Biochemist: Our target is an archaeal S-adenosylmethionine decarboxylase proenzyme, an enzyme of polyamine synthesis, possibly shown here as a single domain. Its sequence is MGALGYNIFADMYGCDNVLDDVEYLRGVMKEAAIKGNMSIVRTIFHRYETHGVTGVVIVKESHLAIHTWPEYSFASVDIFLCGTKSNPYEALKYIELKLRPKKVYTHSIERGMAIEYERIK
The binder is a nanobody, numbered sequentially along the chain, and it starts as QVQLVESGGGLVQVGGSLRLSCVVSGSIPSNYIMGWYRQAPGKRREMVADIVSTGETEYAGSVKGRFTISRDNAKKTSYLQMNNVKPEDTGVYYCRLTGRDDYWGQGTQVTVSS

Co-folded model of the target and the binder:
């Protein structure tokens, strides 16, 4: 009885003034994936004309995402994984080291519970 | 222990070509990023190019279209092909391996002369 995958959500408040620097954030997220023992497939990062960055790192183990609001010094980080080889908390630890938030809240959610997909099919 | 050995640096005329190599020795999980960085006198070390284990590449704007990074995972080697070099490409070029830990080579000098 288990899940097909899980999400970890991290809300990072009071980050350093780096949240509008798309190239810095791309580097941070790529390195975080590596620290978490993930294999990068590709990255897609977008800087909005006003402010903020949305970035996705596709890994063989699923993905990481970041969304930033530089005007609030806030970043949201999503990690979705299906498998056991990766360490998402090492990835988050690295992101925290580089963004230096004053406060971080994390939540996790299991996805694709066997009790549900076996019952409904 | 992991070691990085660069080779291929030297003197090259403006507009010429040069190929740098970086060989990784030691045991390390294969998912690492191979990169090339450079440092000119009095300046900060800057990224030139990198390549992830699945082959996706990224380049600094100043070298895009002129330099090409590649890697041979079986030989644990990264290559930087430098074409149409300019005086501003002069500097010490460092190989970087980004894995669980970061590793740097000792650097190889590239000097572009007119």
């Amino acid at each position: 009885m288990g899940a097909l995958g899980y999400n970890i959500f991290a809300d990072m408040y009071g980050c350093d003034n780096v949240l509008d620097d798309v190239e810095y954030l791309r580097g941070v997220m790529k390195e975080a994936a590596i620290k978490g023992n993930m294999s990068i497939v590709r990255t897609i990062f977008h800087r909005y004309e006003t402010h903020g960055v949305t970035g996705v790192v596709i890994v063989k183990e699923s993905h990481l995402a970041i969304h930033t609001w530089p005007e609030y010094s806030f970043a949201s980080v999503d990690i979705f994984l299906c498998g056991t080889k990766s360490n998402p908390y090492e990835a988050l630890k690295y992101i925290e080291l580089k963004l230096r938030p004053k406060k971080v809240y994390t939540h996790s959610i299991e996805r694709g519970m066997a009790i549900e997909y076996e019952r409904i099919k | 222990q992991v070691q990085l050995v660069e080779s291929g640096g030297g003197l090259v005329q403006v507009g010429g070509s040069l190929r740098l190599s970086c060989v990784v020795s030691g045991s390390i999980p294969s998912n690492y990023i191979m990169g090339w960085y450079r440092q000119a006198p009095g300046k900060r070390r800057e990224m030139v190019a990198d390549i992830v284990s699945t082959g996706e590449t990224e380049y600094a704007g100043s070298v895009k279209g002129r330099f090409t990074i590649s890697r041979d995972n079986a030989k644990k080697t990264s290559y930087l092909q430098m074409n149409n070099v300019k005086p501003e490409d002069t500097g010490v070029y460092y190989c970087r391996l980004t894995g669980r830990d970061d590793y740097w080579g000792q650097g190889t000098q590239v000097t572009v002369s007119s």
How does it sit?

Structural biologist: All three CDRs touch the target, mostly on a helix carrying the target's K30, E31, I34 and K35 and on the stretch from N37 to R42. In CDR1, N31 hydrogen-bonds to the backbone of M38 and I33 packs on K30 and I34. In CDR2, D50 and E58 form salt bridges with K30, and E58 also pairs with R26; V52 and T54 meet I40, and E56 lies on R42. In CDR3, R96 pairs with E31 and D102 with K35, while the backbones of G99 and R100 hydrogen-bond to K35. Everything here, structures and verdicts alike, is computed, not measured: each mutant is judged by its modelled complex and how well the interface scores.

Biochemist: I only have budget for variants predicted to improve binding. Does S to R at position 30 qualify? S30 sits in CDR1 with no steady target contact.

Structural biologist: It qualifies; predicted binding goes up, and this mutant becomes the incumbent. R30 itself still has no steady contact. Next door, N31 now hydrogen-bonds to N37 and S39 and packs on M38, though it gives up the M38 backbone bond. The gain may come through N31, but the contacts don't prove it.

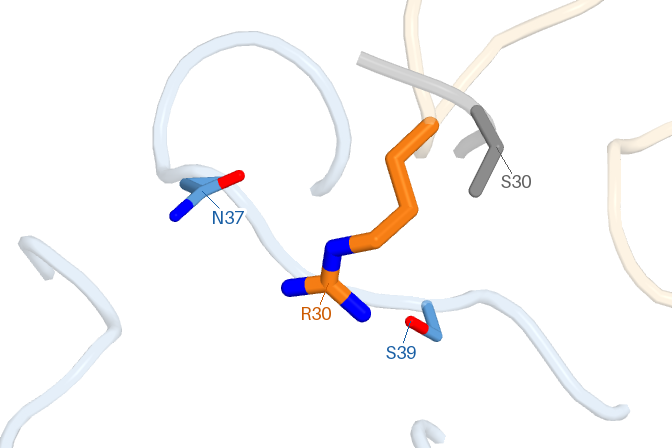
S to R at position 30, old side chain gray, new one orange, with the target's N37 and S39 in blue. In every panel, a dashed line is a polar contact in that particular model; the text counts only contacts that most of the models share.

Biochemist: R to P at position 30 with I to L at position 33: keep or toss, going by predicted binding? R30 touches nothing steadily, while I33 packs on the target's K30, E31, I34 and I40.

Structural biologist: Toss; predicted binding worsens by a wide margin. The model finds no pose it trusts, so there are no new contacts to read. P stiffens a backbone, which might disturb CDR1, but L33 changes too and the two can't be separated.

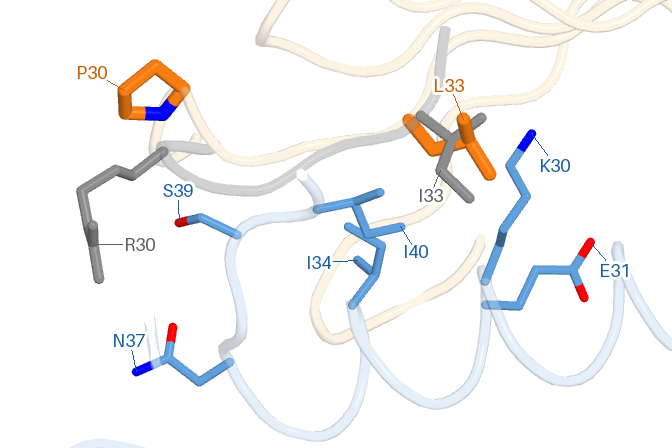
R to P at position 30 and I to L at position 33, near the target's K30, E31, I34, N37, S39 and I40.

Biochemist: Is the mutant with I to R at position 33, E to D at position 58 and G to M at position 99 predicted to bind the target more tightly than the incumbent? I33 has its greasy packing, E58 its salt bridges with R26 and K30, and G99 a backbone hydrogen bond to K35.

Structural biologist: No, the prediction is for far weaker binding. Again no reliable pose emerges. Putting a positive charge at 33, beside the target's K30, is a plausible problem, but three swaps share the blame.

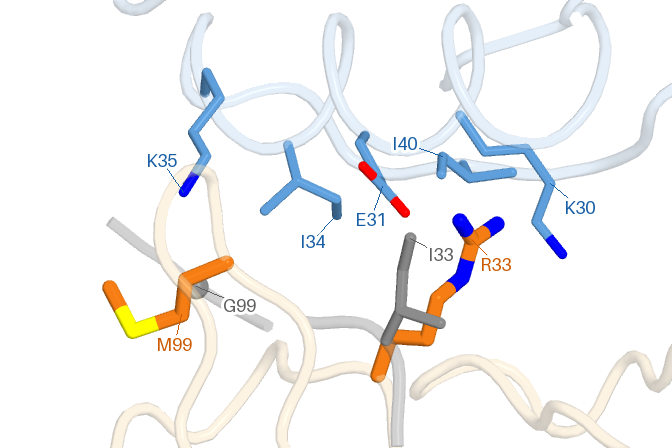
I to R at position 33 and G to M at position 99, laid onto the earlier design's pose, with the target's K30, E31, I34, K35 and I40.

Biochemist: Would N to F at position 31 hurt the binder's predicted grip on the target? N31 hydrogen-bonds to N37 and S39 and packs on M38 and S39.

Structural biologist: Yes, it would weaken predicted binding severely. The modelled complex loses its definition. This is a single swap, so the loss belongs to position 31: F is bulkier and its side chain can't hydrogen-bond, which probably leaves N37 and S39 unsatisfied.

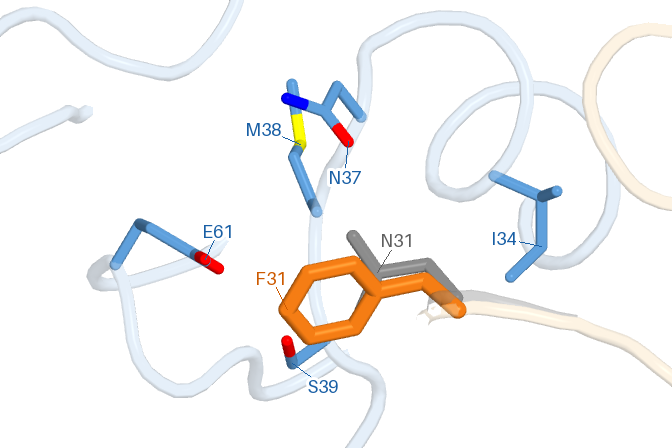
N to F at position 31, laid onto the earlier design's pose, with the target's I34, N37, M38, S39 and E61.

Biochemist: Then does N to Y at position 31 qualify as a predicted improvement? It replaces the same contacts, but Y brings a hydroxyl.

Structural biologist: It doesn't; predicted binding drops steeply, and once more no dependable pose appears. A polar group on a large ring doesn't rescue the site, so size is probably part of the trouble.

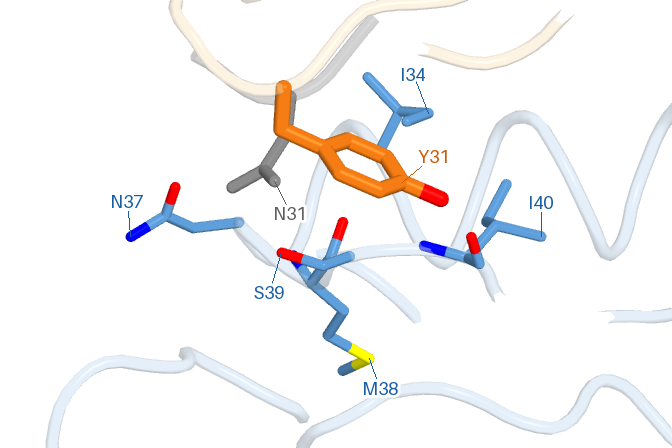
N to Y at position 31, laid onto the earlier design's pose, with the target's I34, N37, M38, S39 and I40.

Biochemist: R to E at position 100: keep or toss? That reverses a charge in CDR3, where R100 uses its backbone to hydrogen-bond to K35.

Structural biologist: Either. Predicted binding is essentially unaffected, so the incumbent stays. E100 keeps the same backbone hydrogen bond. Since the contact doesn't rely on the side chain, it makes sense that even a reversed charge matters little.

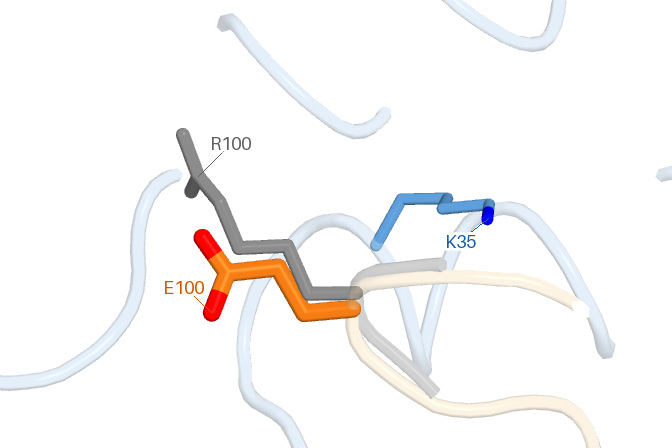
R to E at position 100, beside the target's K35.

Biochemist: Is the mutant with R to M at position 30, R to G at position 96 and T to A at position 98 predicted to bind more tightly than the incumbent? R30 has no steady contact, R96 has a salt bridge with E31, and T98 only grazes E31, I34 and K35.

Structural biologist: No, much less tightly, according to the model, which can't place the interface with confidence. G has no side chain to pair with E31, so losing that salt bridge is a likely contributor, though not an isolated one.

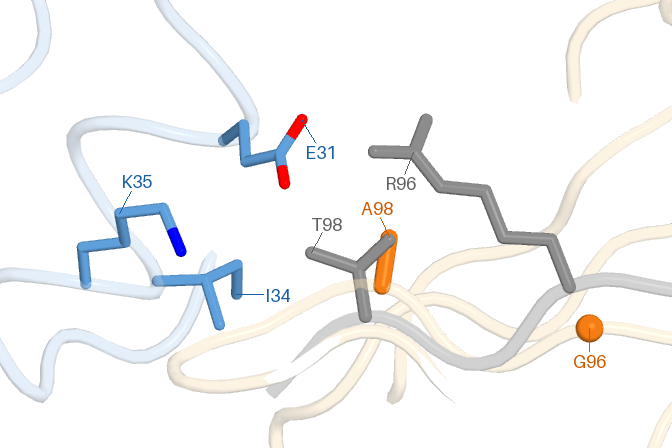
R to G at position 96 and T to A at position 98, near the target's E31, I34 and K35.

Biochemist: Would R to Q at position 30 together with G to L at position 99 hurt the predicted grip? The first residue has no steady contact; G99 gives K35 a backbone hydrogen bond.

Structural biologist: Yes, predicted binding falls sharply, with no trustworthy pose. L may be too bulky where G fits against the target, but R30 is lost as well, so that stays a suspicion.

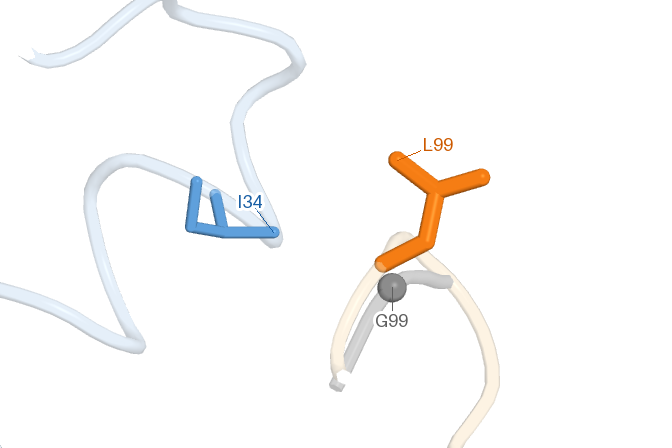
G to L at position 99, near the target's I34.

Biochemist: Does Y to F at position 32 plus T to H at position 98 qualify? Y32 brushes I34, and T98 lightly touches E31, I34 and K35.

Structural biologist: It doesn't; predicted binding goes down, though less drastically than in the other losing mutants so far. The pose is still uncertain. Both old contacts are slight, so they don't explain the drop or say which swap causes it.

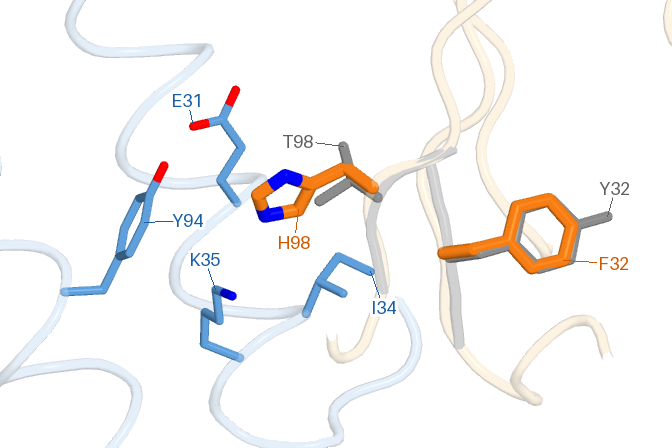
Y to F at position 32 and T to H at position 98, near the target's E31, I34, K35 and Y94.

Biochemist: R to Y at position 30, N to K at position 31 and T to L at position 54: keep or toss? R30 has no steady contact, N31 has its bonds to N37 and S39, and the T54 side chain hydrogen-bonds to the backbone of I40.

Structural biologist: Toss; predicted binding worsens greatly, and the model commits to no pose. L can't make T54's hydrogen bond, a reasonable part of the cause, but positions 30 and 31 change too.

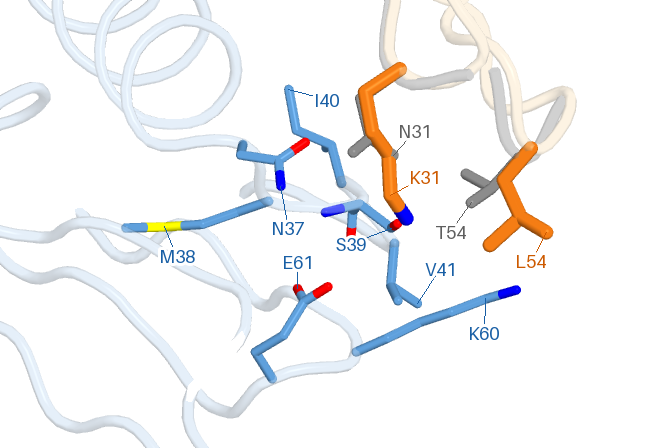
N to K at position 31 and T to L at position 54, laid onto the earlier design's pose, with the target's N37, M38, S39, I40, V41, K60 and E61.

Biochemist: Is the mutant with D to Q at position 50, E to R at position 56 and E to Q at position 58 predicted to bind more tightly than the incumbent? D50 pairs with K30, E56 packs on R42, and E58 pairs with R26 and K30.

Structural biologist: No, the model expects far weaker binding, and no firm pose survives. The swaps strip negative charge from a face that meets K30, R26 and R42, and add a positive one. That mismatch likely matters, whatever each swap's share.

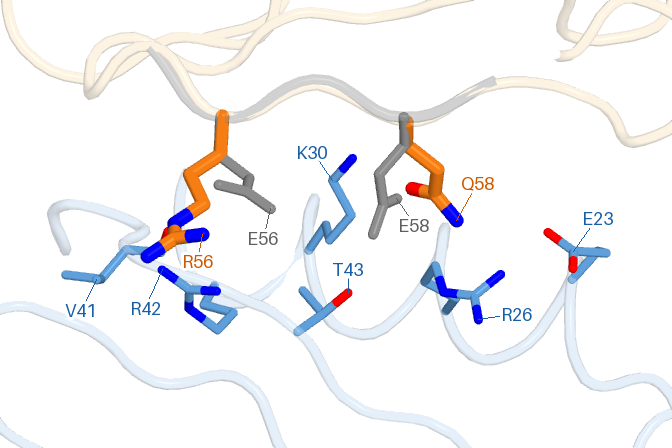
E to R at position 56 and E to Q at position 58, laid onto the earlier design's pose, with the target's E23, R26, K30, V41, R42 and T43.

Biochemist: Would V to A at position 52, T to D at position 54 and T to I at position 98 hurt the predicted grip? V52 packs on I40, T54 packs there and bonds to its backbone, and T98 has only light contacts.

Structural biologist: Yes, predicted binding weakens a great deal, and the pose is unresolved. A offers I40 less greasy surface than V, one possible factor among three.

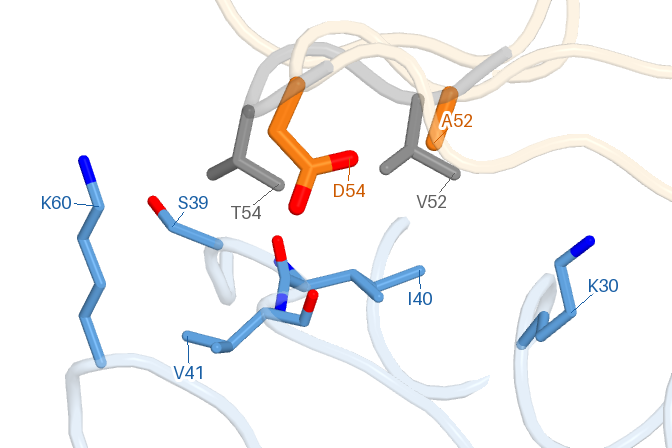
V to A at position 52 and T to D at position 54, near the target's K30, S39, I40, V41 and K60.

Biochemist: Does N to F at position 31, now with E to K at position 56, qualify? The old residues meet N37, M38 and S39 on one side and R42 on the other.

Structural biologist: It doesn't; predicted binding plunges, again without a confident pose. The F31 swap alone already does that. K56 would also set like charges together at R42, but its own effect is hidden.

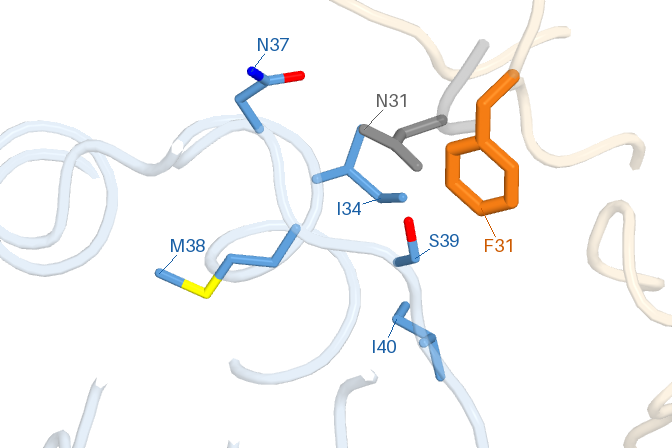
N to F at position 31, laid onto the earlier design's pose, with the target's I34, N37, M38, S39 and I40.

Biochemist: M to L at position 34, E to D at position 58 and R to P at position 100: keep or toss? M34 has no steady contact, E58 has its salt bridges with R26 and K30, and R100 its backbone bond to K35.

Structural biologist: Keep; predicted binding improves, and this mutant is the new incumbent. D58 holds a salt bridge with K30, L34 touches nothing steadily, and P100 only skims K35. The contacts at these positions actually thin out, so they don't explain the gain, and no single swap can claim it. D does keep the negative charge.

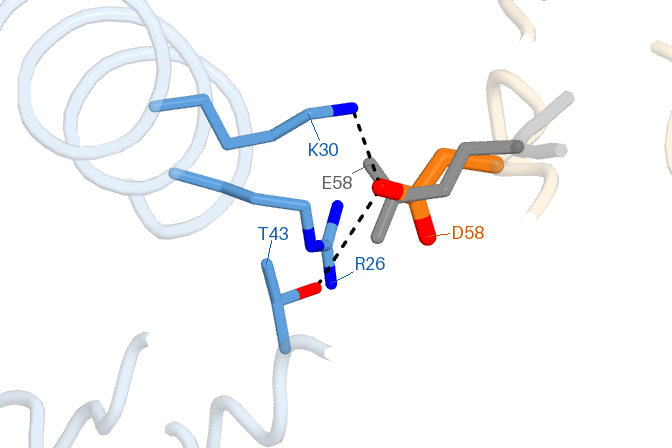
E to D at position 58, near the target's R26, K30 and T43.

Biochemist: Is the mutant with S to N at position 53 and T to V at position 98 predicted to bind more tightly than this incumbent? S53 has no steady contact, and T98 slightly touches E31 and I34.

Structural biologist: Yes, the prediction is for tighter binding, so it takes over as the incumbent. V98 now packs properly on E31 and I34, while N53 makes faint contact with I34 and S39. A greasier side chain facing I34 is a sensible reason, though N53 may contribute.

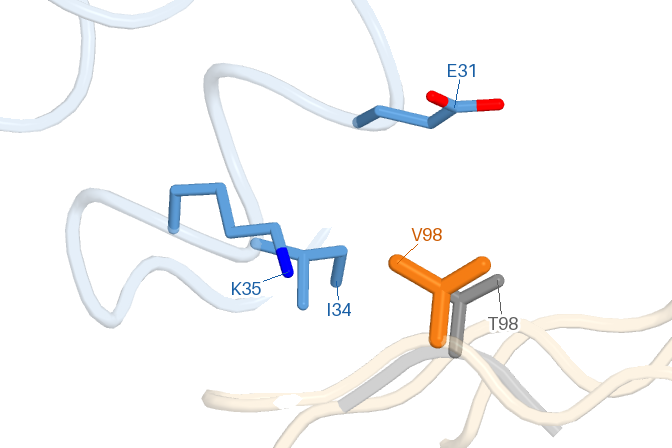
T to V at position 98, near the target's E31, I34 and K35.

Biochemist: Would D to I at position 58 hurt the predicted grip? In this incumbent, D58 has salt bridges with both R26 and K30.

Structural biologist: Yes, it would weaken predicted binding heavily, and the pose dissolves. This swap stands alone: I has no charge to offer two positive residues, which probably accounts for the loss.

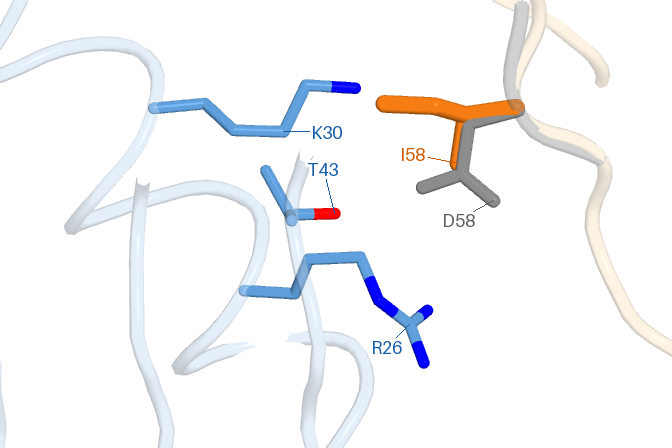
D to I at position 58, laid onto the earlier design's pose, with the target's R26, K30 and T43.

Biochemist: V to I at position 98 is a small step, one more carbon. Does it qualify? V98 packs on E31 and I34.

Structural biologist: It doesn't; predicted binding goes down, plainly but not disastrously. This time the pose holds: I98 still packs on E31 but no longer on I34. The extra bulk probably fits less well.

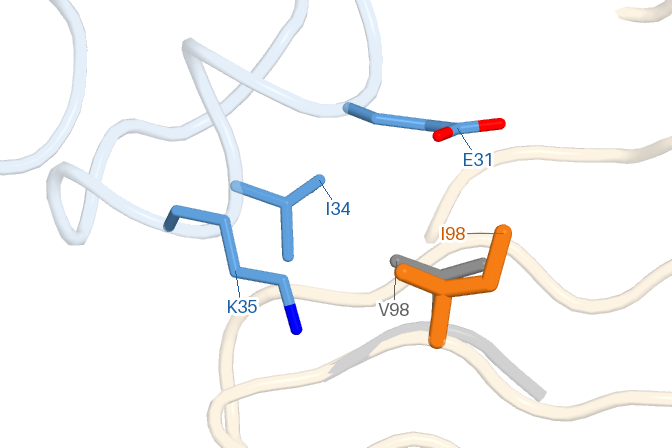
V to I at position 98, near the target's E31, I34 and K35.

Biochemist: D to M at position 58: keep or toss? The same two salt bridges are at stake, this time against a long, flexible side chain.

Structural biologist: Toss; predicted binding collapses, with no pose to rely on. Like I, M is uncharged, so it likely fails R26 and K30 in the same way.

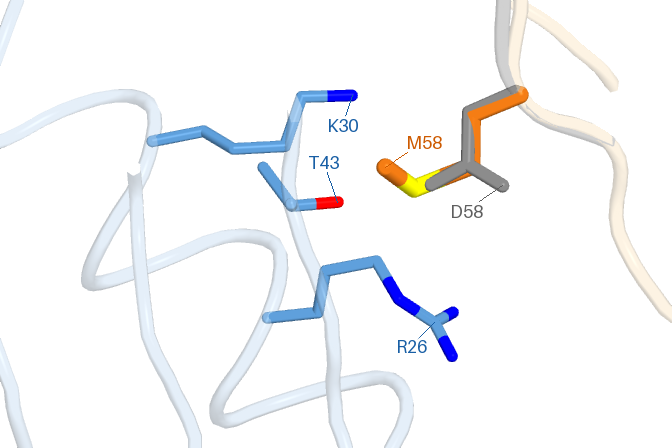
D to M at position 58, laid onto the earlier design's pose, with the target's R26, K30 and T43.

Biochemist: Is the mutant with Y to I at position 32 and D to S at position 58 predicted to bind more tightly than the incumbent? Y32 grazes I34, and D58 still has its pair of salt bridges.

Structural biologist: No, the model expects much weaker binding, and the interface is left undefined. S is polar but uncharged, so polarity alone seems not to be enough at 58, though I32 could share the blame.

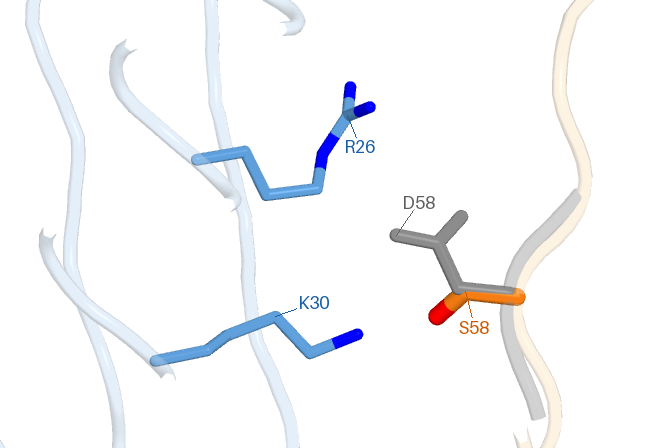
D to S at position 58, laid onto the earlier design's pose, with the target's R26 and K30.

Biochemist: So which design is the overall best?

Structural biologist: The incumbent carrying R30, L34, N53, D58, V98 and P100. Its predicted binding is far better than the start's, with moderate confidence in the interface, and its sequence is QVQLVESGGGLVQVGGSLRLSCVVSGSIPRNYILGWYRQAPGKRREMVADIVNTGETDYAGSVKGRFTISRDNAKKTSYLQMNNVKPEDTGVYYCRLVGPDDYWGQGTQVTVSS

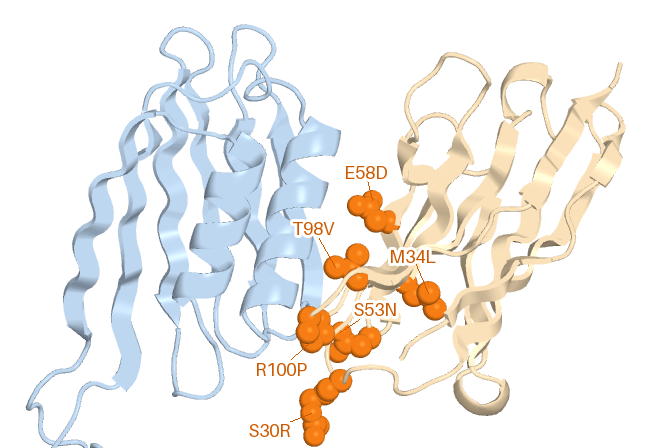
The whole final complex, target pale blue and binder pale orange, with the side chains that differ from the start as orange spheres.

Biochemist: What does this target want from a binder, then?

Structural biologist: The predictions favor negative charge facing the target's R26 and K30. At 58, E and D both serve, while I and M each fail alone; D50 also pairs with K30, but it is tested only in a bundle. They favor a compact polar side chain at 31, where N reaches N37 and S39 and both F and Y fail. At 98 they favor a modest greasy residue: V packs on E31 and I34, and I is worse.

Biochemist: And the less certain positions?

Structural biologist: I33, V52 and T54 line up with the target's greasy patches at I34 and I40, R96 answers E31, and G99 sits close to K35. Every swap there loses in the predictions, but always in company, so keeping them is prudent, not proven. The same goes for E56 beside R42, where adding positive charge looks unwise. D102 pairs with K35 and is never varied. R30 is predicted to help without a steady contact of its own. Position 100 is the forgiving one: E is neutral, and P sits in a winning combination. So the predictions favor matching the basic residues with acids, keeping 31 small and polar, and avoiding extra bulk at 98.